# Engineering an antibody Fv against an ATP synthase subunit

The target was an ATP synthase subunit from *Ketogulonicigenium vulgare*.

Target sequence: MWAGDGNRSLEVRVSFDRLYAYKPEVLLSLAAVDSAREQNLRYDLRVKDVDTNGFTIHFATWSDTRISLATVSWFAFGTAQ

Starting Fv, numbered sequentially along each chain: VH: QVQLVQSGAEVKKPGSSVKVSCKASGGISDEATISWVRQAPGQGLEWMGWIRPFNGKTNYAQKFQGRVIITADESSNTAYMELNSLKSEDTAVYYCAKFIFYEEIGNQLIFAPVIGIWGQGTMVTVSS VL: DIVLTQTPLSLPVSLGDQASISCRSSQSLLYFNGGNELHWYLQKPGQSPKLLIYKADMTLSGVPDRFSGSGSGTDFTLKISRVEAEDLGVYFCSQLDIDGRWTFGAGTKLELK

Folding the sequences together gives this model.
């Protein structure tokens, strides 16, 4: 996300630290971001593919945006197994 | 968990070319910039260039401009580095490395565009 | 291009010693509002480099607390408070500019006396 320009994205699989009986709800928060002073900050942060074991983070940017650090917090809640 | 696995060691004659492969076990993501770096025996690290596999965009270090060709094949999750007109000073271990890094700390992920995943290296020996 | 100069090039130590390694940049690496784009790697014999510290002072999780990074702008330091056998190897500073150009210091070999 720092180097280059145009459409840039990554996907990361996150495992829960406990097993859920059913697919939990997952929330994401952009807890911190450090972006270049001269360009607009642009991002798309989504939850994908939630199951009882984990979920996928989709984190995207585009255009001339440059992000040198981002902290994503997640929180899952549901019925534990 | 992404791993980068490179092709095996090669012995080449001066004036020839070498093509080293780098396969990503977790696939080459749309944002996976792959860099190539070499290290001559007992020497430091030298950046050669990078490729963004999804669009084929490259950037080469000045020293290697005109001699290096970096390519990628998304269908096979493999990047390639070809170095032409080999000389004895091109004897080195060649590494591929993945651009995007994150770490998990509890319920947080910290993303930084720093290289944290390296291939195992490919020794290329150029001898006359 | 940016030049990173490491000192010393060889650092002989006894186990338990404090070690300190410097990296000096030909240009300021302070590209953002207080962020420094300077990173530290350790390469053990026969292995690929491994990231230890990023953005000058952010220690990677799983890296022992005895490692710390400091500095800003052009002058950066890696410290090991008590050297252990697993810490031996070659330490590189590096920087990655906005075009993805990657440059490295020459390395500092941490070795037993």
């Amino acid at each position: 996300m720092w180097a280059g320009d145009g459409n840039r994205s990554l996907e990361v699989r996150v495992s829960f630290d406990r097993l859920y009986a059913y697919k939990p709800e997952v929330l994401l928060s952009l807890a911190a971001v450090d972006s270049a002073r001269e360009q607009n900050l642009r991002y798309d942060l989504r939850v994908k593919d939630v199951d009882t074991n984990g979920f996928t983070i989709h984190f995207a940017t585009w255009s001339d945006t440059r992000i040198s650090l981002a902290t994503v917090s997640w929180f899952a809640f549901g019925t534990a197994q | 968990q992404v791993q980068l696995v490179q092709s095996g060691a090669e012995v080449k004659k001066p004036g020839s070319s070498v093509k080293v492969s780098c396969k990503a076990s977790g696939g080459i993501s749309d944002e996976a910039t792959i860099s190539w770096v070499r290290q001559a025996p007992g020497q430091g690290l030298e950046w050669m260039g990078w490729i963004r596999p999804f669009n084929g965009k490259t950037n080469y270090a000045q020293k290697f401009q005109g001699r290096v060709i970096i390519t990628a094949d998304e269908s096979s999750n493999t990047a390639y580095m070809e170095l032409n007109s080999l000389k004895s000073e091109d004897t080195a271990v060649y590494y591929c490395a993945k651009f995007i890094f994150y770490e998990e700390i509890g319920n947080q992920l910290i993303f930084a565009p720093v290289i944290g995943i390296w291939g195992q290296g490919t020794m290329v020996t150029v001898s006359s | 291009d940016i030049v990173l100069t490491q000192t010393p090039l060889s650092l002989p130590v006894s186990l338990g010693d404090q070690a300190s390694i410097s990296c000096r940049s030909s240009q300021s690496l302070l590209y953002f509002n207080g962020g420094n784009e300077l990173h530290w790697y350790l390469q053990k014999p026969g292995q690929s480099p491994k990231l230890l510290i990023y953005k000058a002072d952010m220690t990677l999780s799983g890296v022992p607390d005895r490692f710390s990074g400091s500095g800003s702008g052009t002058d950066f330091t890696l410290k090991i408070s008590r050297v252990e056998a697993e810490d031996l190897g070659v330490y590189f500073c590096s920087q990655l500019d906005i075009d993805g150009r990657w440059t490295f210091g020459a390395g500092t070999k941490l070795e037993l006396k």

All structures and effects on binding were predicted by computer, and none was measured in the laboratory.

## The heavy-chain loops and their surroundings

In the first step, VH K57Q + VL L30E raised computed binding and became the template, the design on which further changes were made. VH K57, in CDR-H2, had formed a salt bridge with target D5, whereas the neutral glutamine made no lasting contact. Neither residue at VL 30, in CDR-L1, engaged the target, so the contacts did not explain the gain.

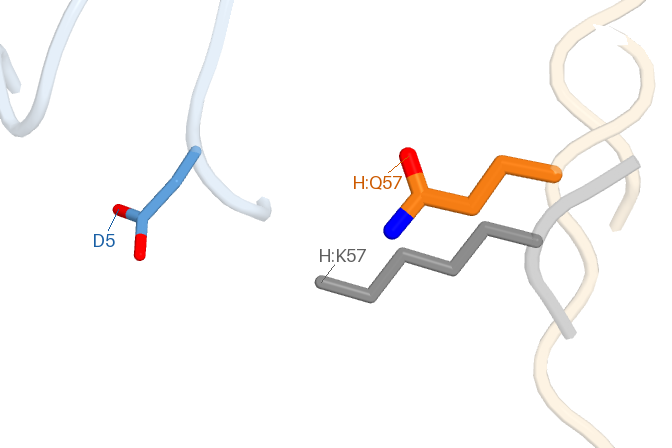
VH K57Q near target D5, with the old side chain in gray, the new one in orange and the target in blue. Each close-up shows one of several predicted models, with close polar atoms joined by dashes; the description keeps to bonds found in a majority of the models.

VH P113F + VL D99N left predicted binding about level, and the template was kept. In CDR-H3, phenylalanine lay against target M1 and S68 as proline had, and added a main-chain hydrogen bond with S68, plausibly through the amide hydrogen that proline lacks. VH E31 lost its hold on target S9, which may have offset this. VL 99 remained out of contact.

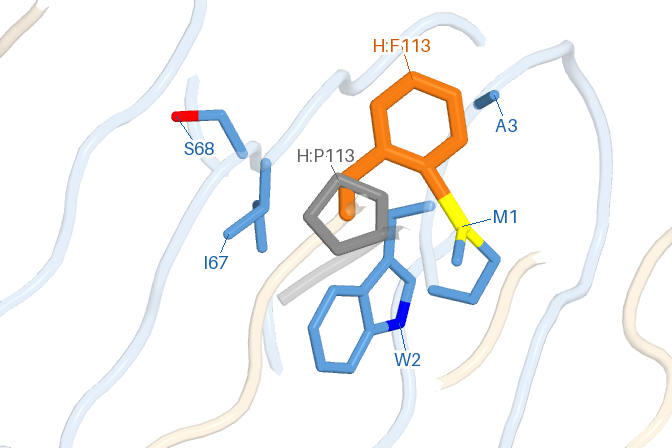
VH P113F beside target M1, W2, A3, I67 and S68.

VH D30E + VL L96I also made little predicted difference and was set aside. The longer acid in CDR-H1 hydrogen-bonded to target S9, where aspartate had only grazed S9 through E11. In CDR-L3, VL 96 traded a faint contact with target M1 for one with W2.

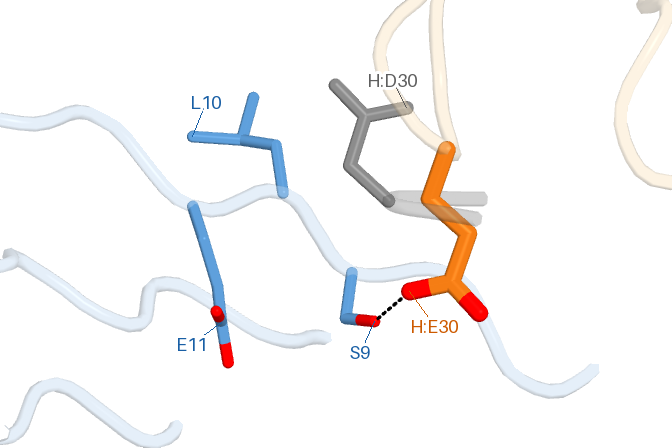
VH D30E alongside target S9, L10 and E11.

With VH E104F + VH A112H, both in CDR-H3, computed binding went down. The glutamate had scarcely reached target V14, while phenylalanine covered V12, V14 and W74. However, VH L109 lost its own contact with V14, so the ring may have competed for an occupied surface. The histidine, though bulkier than alanine, only brushed target S68 and could equally have been responsible.

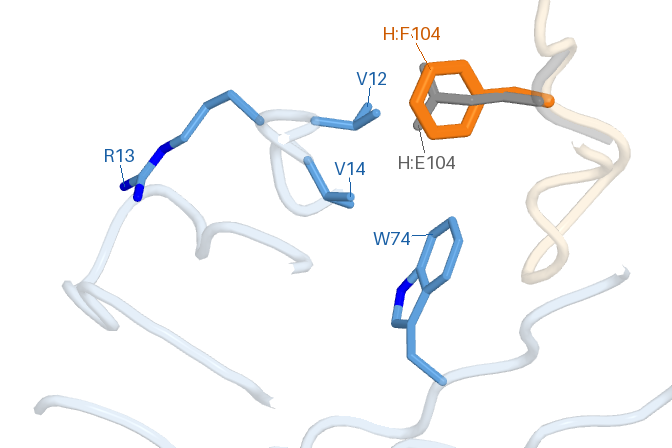
VH E104F with target V12, R13, V14 and W74.

VH I110M + VL L96I gave a predicted loss. Methionine rested on target L69 just as isoleucine had, and VL I96 again grazed target W2, so the contacts offered no clear cause. Since VL L96I had appeared in a neutral pair, suspicion fell on the exchange of a stiff, branched side chain in CDR-H3 for a flexible one.

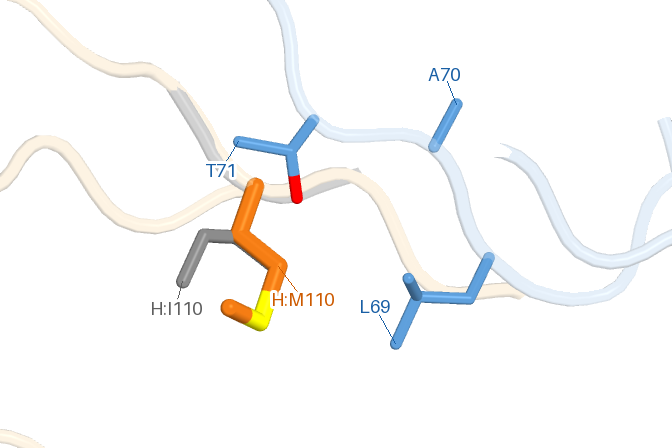
VH I110M next to target L69, A70 and T71.

## The light-chain face and the CDR-H3 strand

VL F32I + VL K55E was predicted to impair binding. The CDR-L1 phenylalanine had nestled among target M1, D34, S35, A36, R66 and S68, but isoleucine merely skimmed D34 and S35. In CDR-L2, glutamate kept the lysine's contact with target L69 and lost its hydrogen bond to S68. Either the missing ring or a new negative charge near target D34 could have been costly.

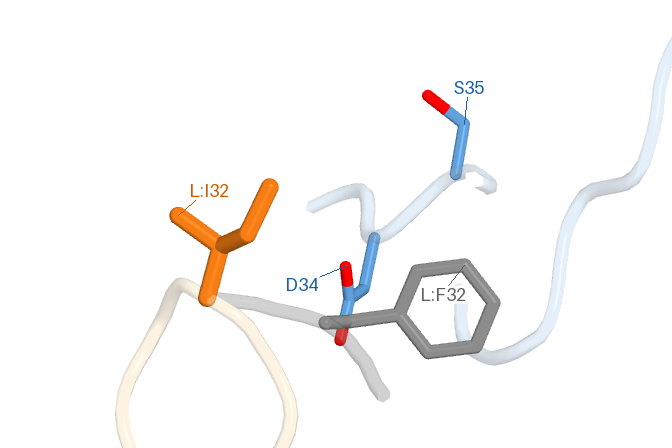
VL F32I near target D34 and S35, with the old binder superimposed on the new pose.

The next step, VH Y102F + VH N107D, lowered computed binding. In CDR-H3, residue 102 still leaned on target V12 without its hydroxyl. Aspartate preserved the main-chain pairing with target W74 but lost asparagine's additional hydrogen bond to that backbone. An amide can donate such a bond and a carboxylate cannot, making this the likelier cause, although it was not tested alone.

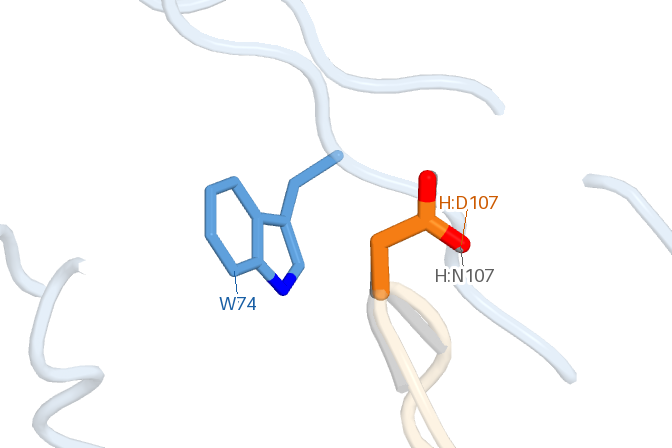
VH N107D beside target W74.

VL E37Q + VL D97Y brought a predicted loss. Both acids, in CDR-L1 and CDR-L3 respectively, had lightly touched target M1, and neither replacement did. VL F32 also slipped away from target S35 and S68, suggesting that one or both acids had helped to position its loop.

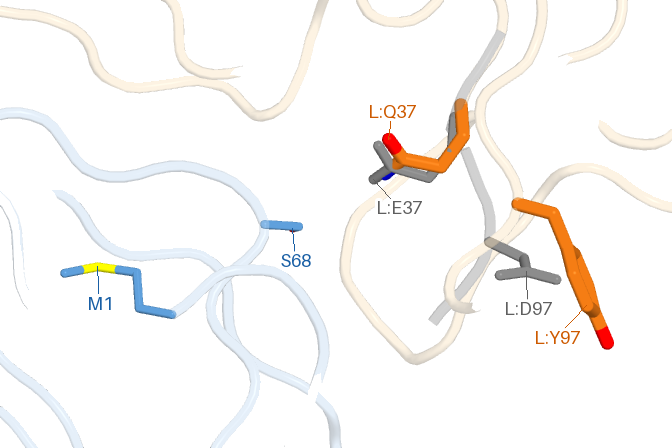
VL E37Q + VL D97Y with target M1 and S68.

After VH L109Y + VH A112P, computed binding fell sharply. Tyrosine retained leucine's contacts with target V12, V14 and I57 and its main-chain bond with V72, and also reached W74. Proline pressed on target L69, which alanine had only grazed. Yet the Fv shifted, breaking the hydrogen bonds from VH E31 to target S9 and from VL K55 to target S68.

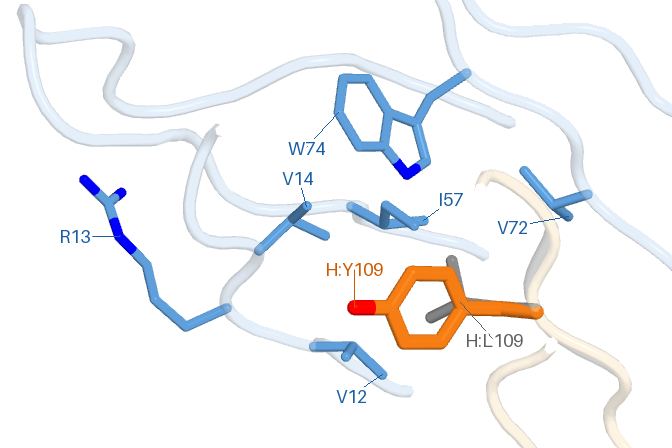
VH L109Y among target V12, V14, I57, V72 and W74.

VH I100L + VH L109Y left predicted binding essentially unchanged and was not adopted. The tyrosine made the same contacts as in the preceding step, while VH 100 lost its packing against target L10. Tyrosine therefore seemed tolerable, which implicated VH A112P in the earlier drop, perhaps because proline constrained the CDR-H3 backbone.

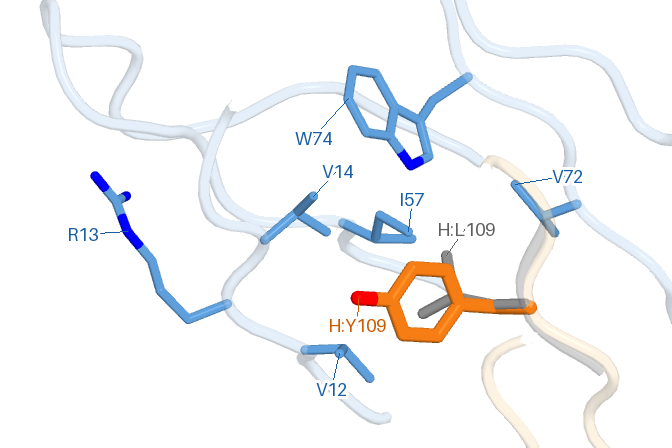
VH L109Y, here paired with VH I100L, near target V12, V14, I57, V72 and W74.

## CDR-H2 and the loops around the target's sheet

VH R52I + VH P113L was predicted to improve binding, and both changes entered the template. The CDR-H2 arginine had bonded to the backbone of target A3 and lain against R8, whereas isoleucine only brushed G4. Leucine packed against target W2 and S68 and gained a main-chain bond with S68. Phenylalanine had made that bond without a net benefit, so relief of repulsion between the arginines, or a better fit of leucine, may have mattered.

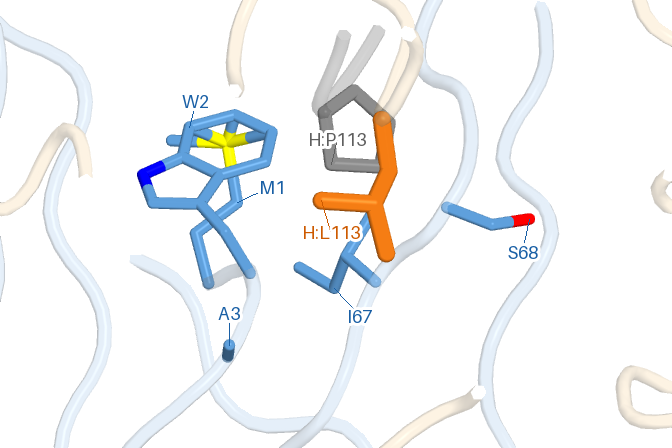
VH P113L beside target M1, W2, A3, I67 and S68.

VH F54V + VL K55L sent computed binding down. VH 54, in CDR-H2, stayed in marginal contact with target N7. In this template VL K55 had formed a salt bridge with target D34 and a hydrogen bond to S68, neither of which leucine could supply. Packing on target L69 also faded at VL 55, VL M58 and VH I110, so the lysine appeared to organize this patch.

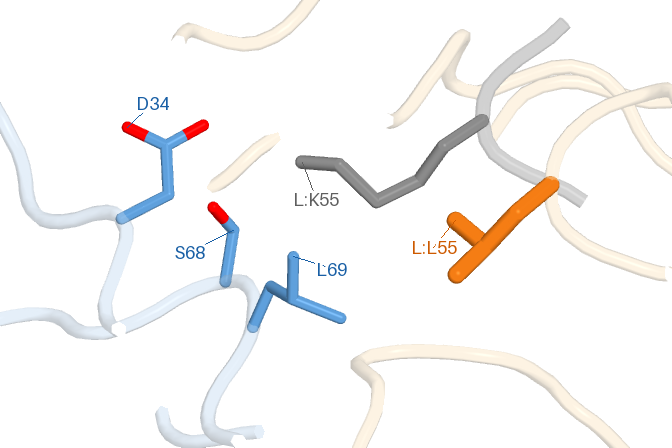
VL K55L with target D34, S68 and L69.

VH S29F + VH E104R had no clear effect on predicted binding, and the template stood. Arginine reached beyond the glutamate's slight contacts to form a salt bridge with target D17 and a hydrogen bond to the backbone of S15. VH 29, in CDR-H1, stayed unengaged. Polar bonds at a rim compete with water, which may be why these brought no net gain.

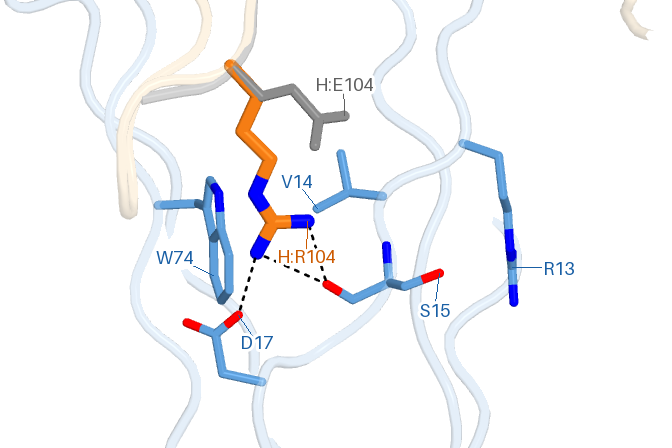
VH E104R near target R13, V14, S15, D17 and W74.

VH F54Q + VH F111P produced a large predicted loss, and the Fv could no longer be placed reliably on the target. VH F111 had sat among target W2, L10, V12, F59 and V72 while its main chain paired with A70. Proline offers neither an aromatic ring nor an amide hydrogen, so it was a more probable cause than the change at the peripheral VH 54.

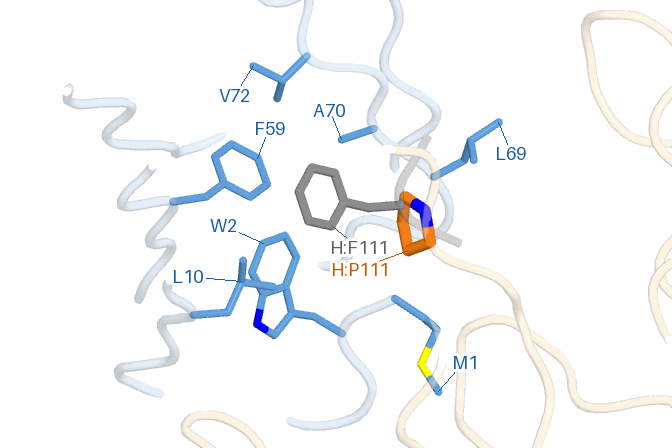
VH F111P with target W2, L10, F59, A70 and V72.

With VH F54E + VH L109I, computed binding went up, and the pair was carried forward. Where phenylalanine had hardly met target N7, glutamate lay against R8 and hydrogen-bonded to both the side chain and backbone of S9. Isoleucine kept target V14 and the main-chain bond with V72 but gave up V12 and I57. An acid suited to this polar, positive edge was the more apparent benefit, though the contributions were not separated.

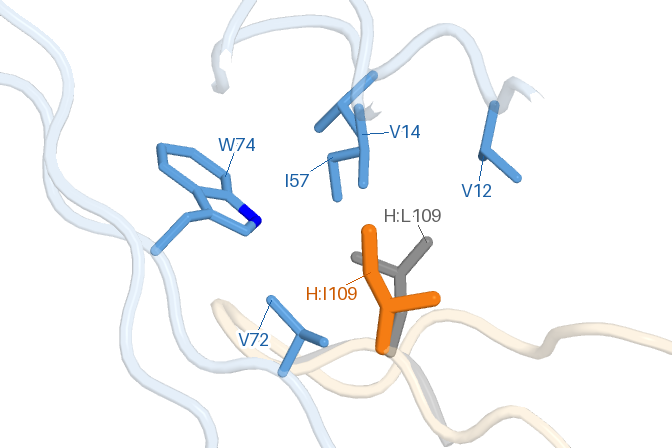
VH L109I among target V12, V14, I57, V72 and W74.

## The light-chain loops and the rim

VH I28S + VL G100D was predicted to weaken binding. The CDR-H1 serine gained a bond to the backbone of target R13. In CDR-L3, where glycine had only grazed target A3, aspartate packed against it, bonded to the G4 backbone and formed a salt bridge with R66. Meanwhile VL F32 lost target R66 and I67, and VH L113 lost target M1. The displaced packing may have been worth more than the new polar bonds.

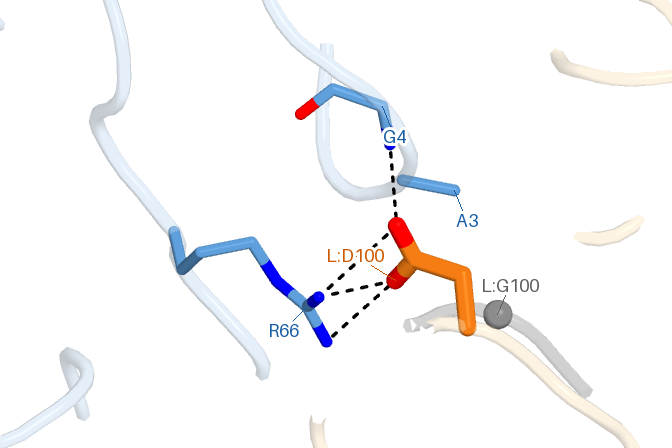
VL G100D beside target A3, G4 and R66.

VH Q108Y + VL E37D held computed binding steady and was not retained. The CDR-H3 tyrosine still lay on target T71 and S73 but lacked glutamine's hydrogen bond to S73. The shorter VL acid gave up a bond to target S68 while escaping the like charge of D34, and VL E30 and Y31 gained bonds with target R37. These effects may have cancelled.

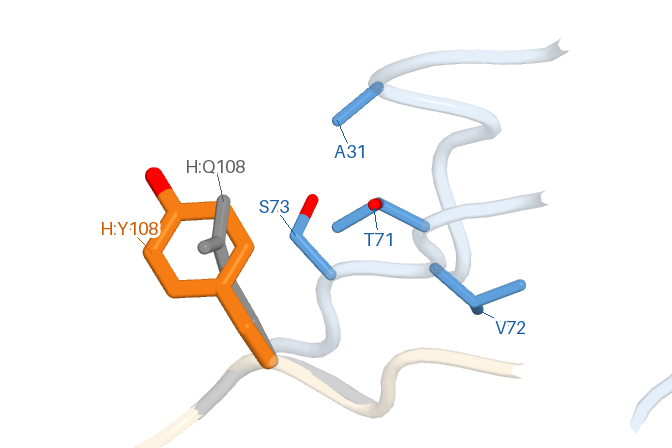
VH Q108Y with target A31, T71, V72 and S73.

VH T33N + VL N33I yielded a predicted gain and became the template. The CDR-L1 isoleucine kept the asparagine's backbone bond to target D34, added backbone bonds with S35 and R37, and packed against R37. Neighboring VL Y31 and G34 gained backbone bonds too, suggesting that the loop had settled more closely onto the target. VH 33 made no lasting contact in either form, although an indirect contribution remained possible.

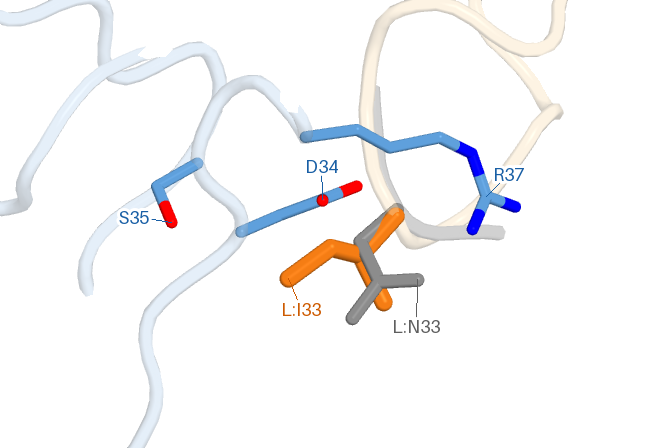
VL N33I alongside target D34, S35 and R37.

## The whole interface

The best design combined VH T33N + R52I + F54E + K57Q + L109I + P113L with VL L30E + N33I. Its computed binding was far above that of the starting Fv, and its interface was predicted with confidence.

Final sequence: VH: QVQLVQSGAEVKKPGSSVKVSCKASGGISDEANISWVRQAPGQGLEWMGWIIPENGQTNYAQKFQGRVIITADESSNTAYMELNSLKSEDTAVYYCAKFIFYEEIGNQIIFALVIGIWGQGTMVTVSS VL: DIVLTQTPLSLPVSLGDQASISCRSSQSLEYFIGGNELHWYLQKPGQSPKLLIYKADMTLSGVPDRFSGSGSGTDFTLKISRVEAEDLGVYFCSQLDIDGRWTFGAGTKLELK

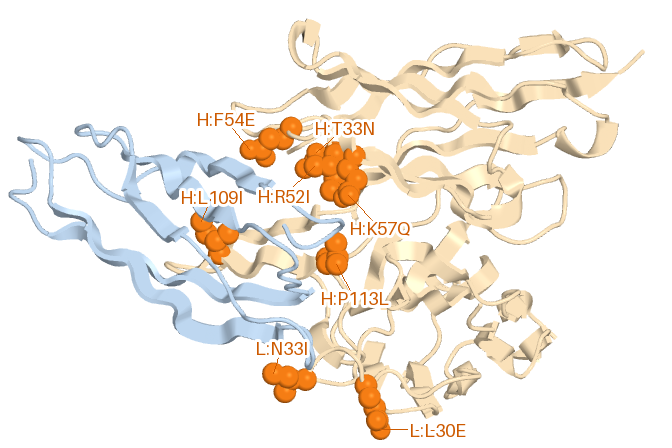
The final complex, with the target in pale blue, the binder in pale orange and side chains that differ from the start as orange spheres.

The predictions favored a CDR-H3 that ran along the target like an extra strand, pairing the main chain of VH 107, 109, 111 and 113 with target W74, V72, A70 and S68. The preferred side chains were an amide at VH 107, a sizeable hydrophobic group at 109, isoleucine at 110, phenylalanine at 111 and leucine at 113. Around this core, they favored an aromatic ring at VL 32, isoleucine at VL 33, lysine at VL 55 facing target D34, and a neutral VH 52 with an acidic VH 54 near target R8.

Because changes came in pairs, these individual preferences remained inferences. On that basis, the predictions argued against proline at VH 111 or 112, an acid at VH 107, replacement of VL F32 or K55, and new rim contacts made at the expense of existing packing.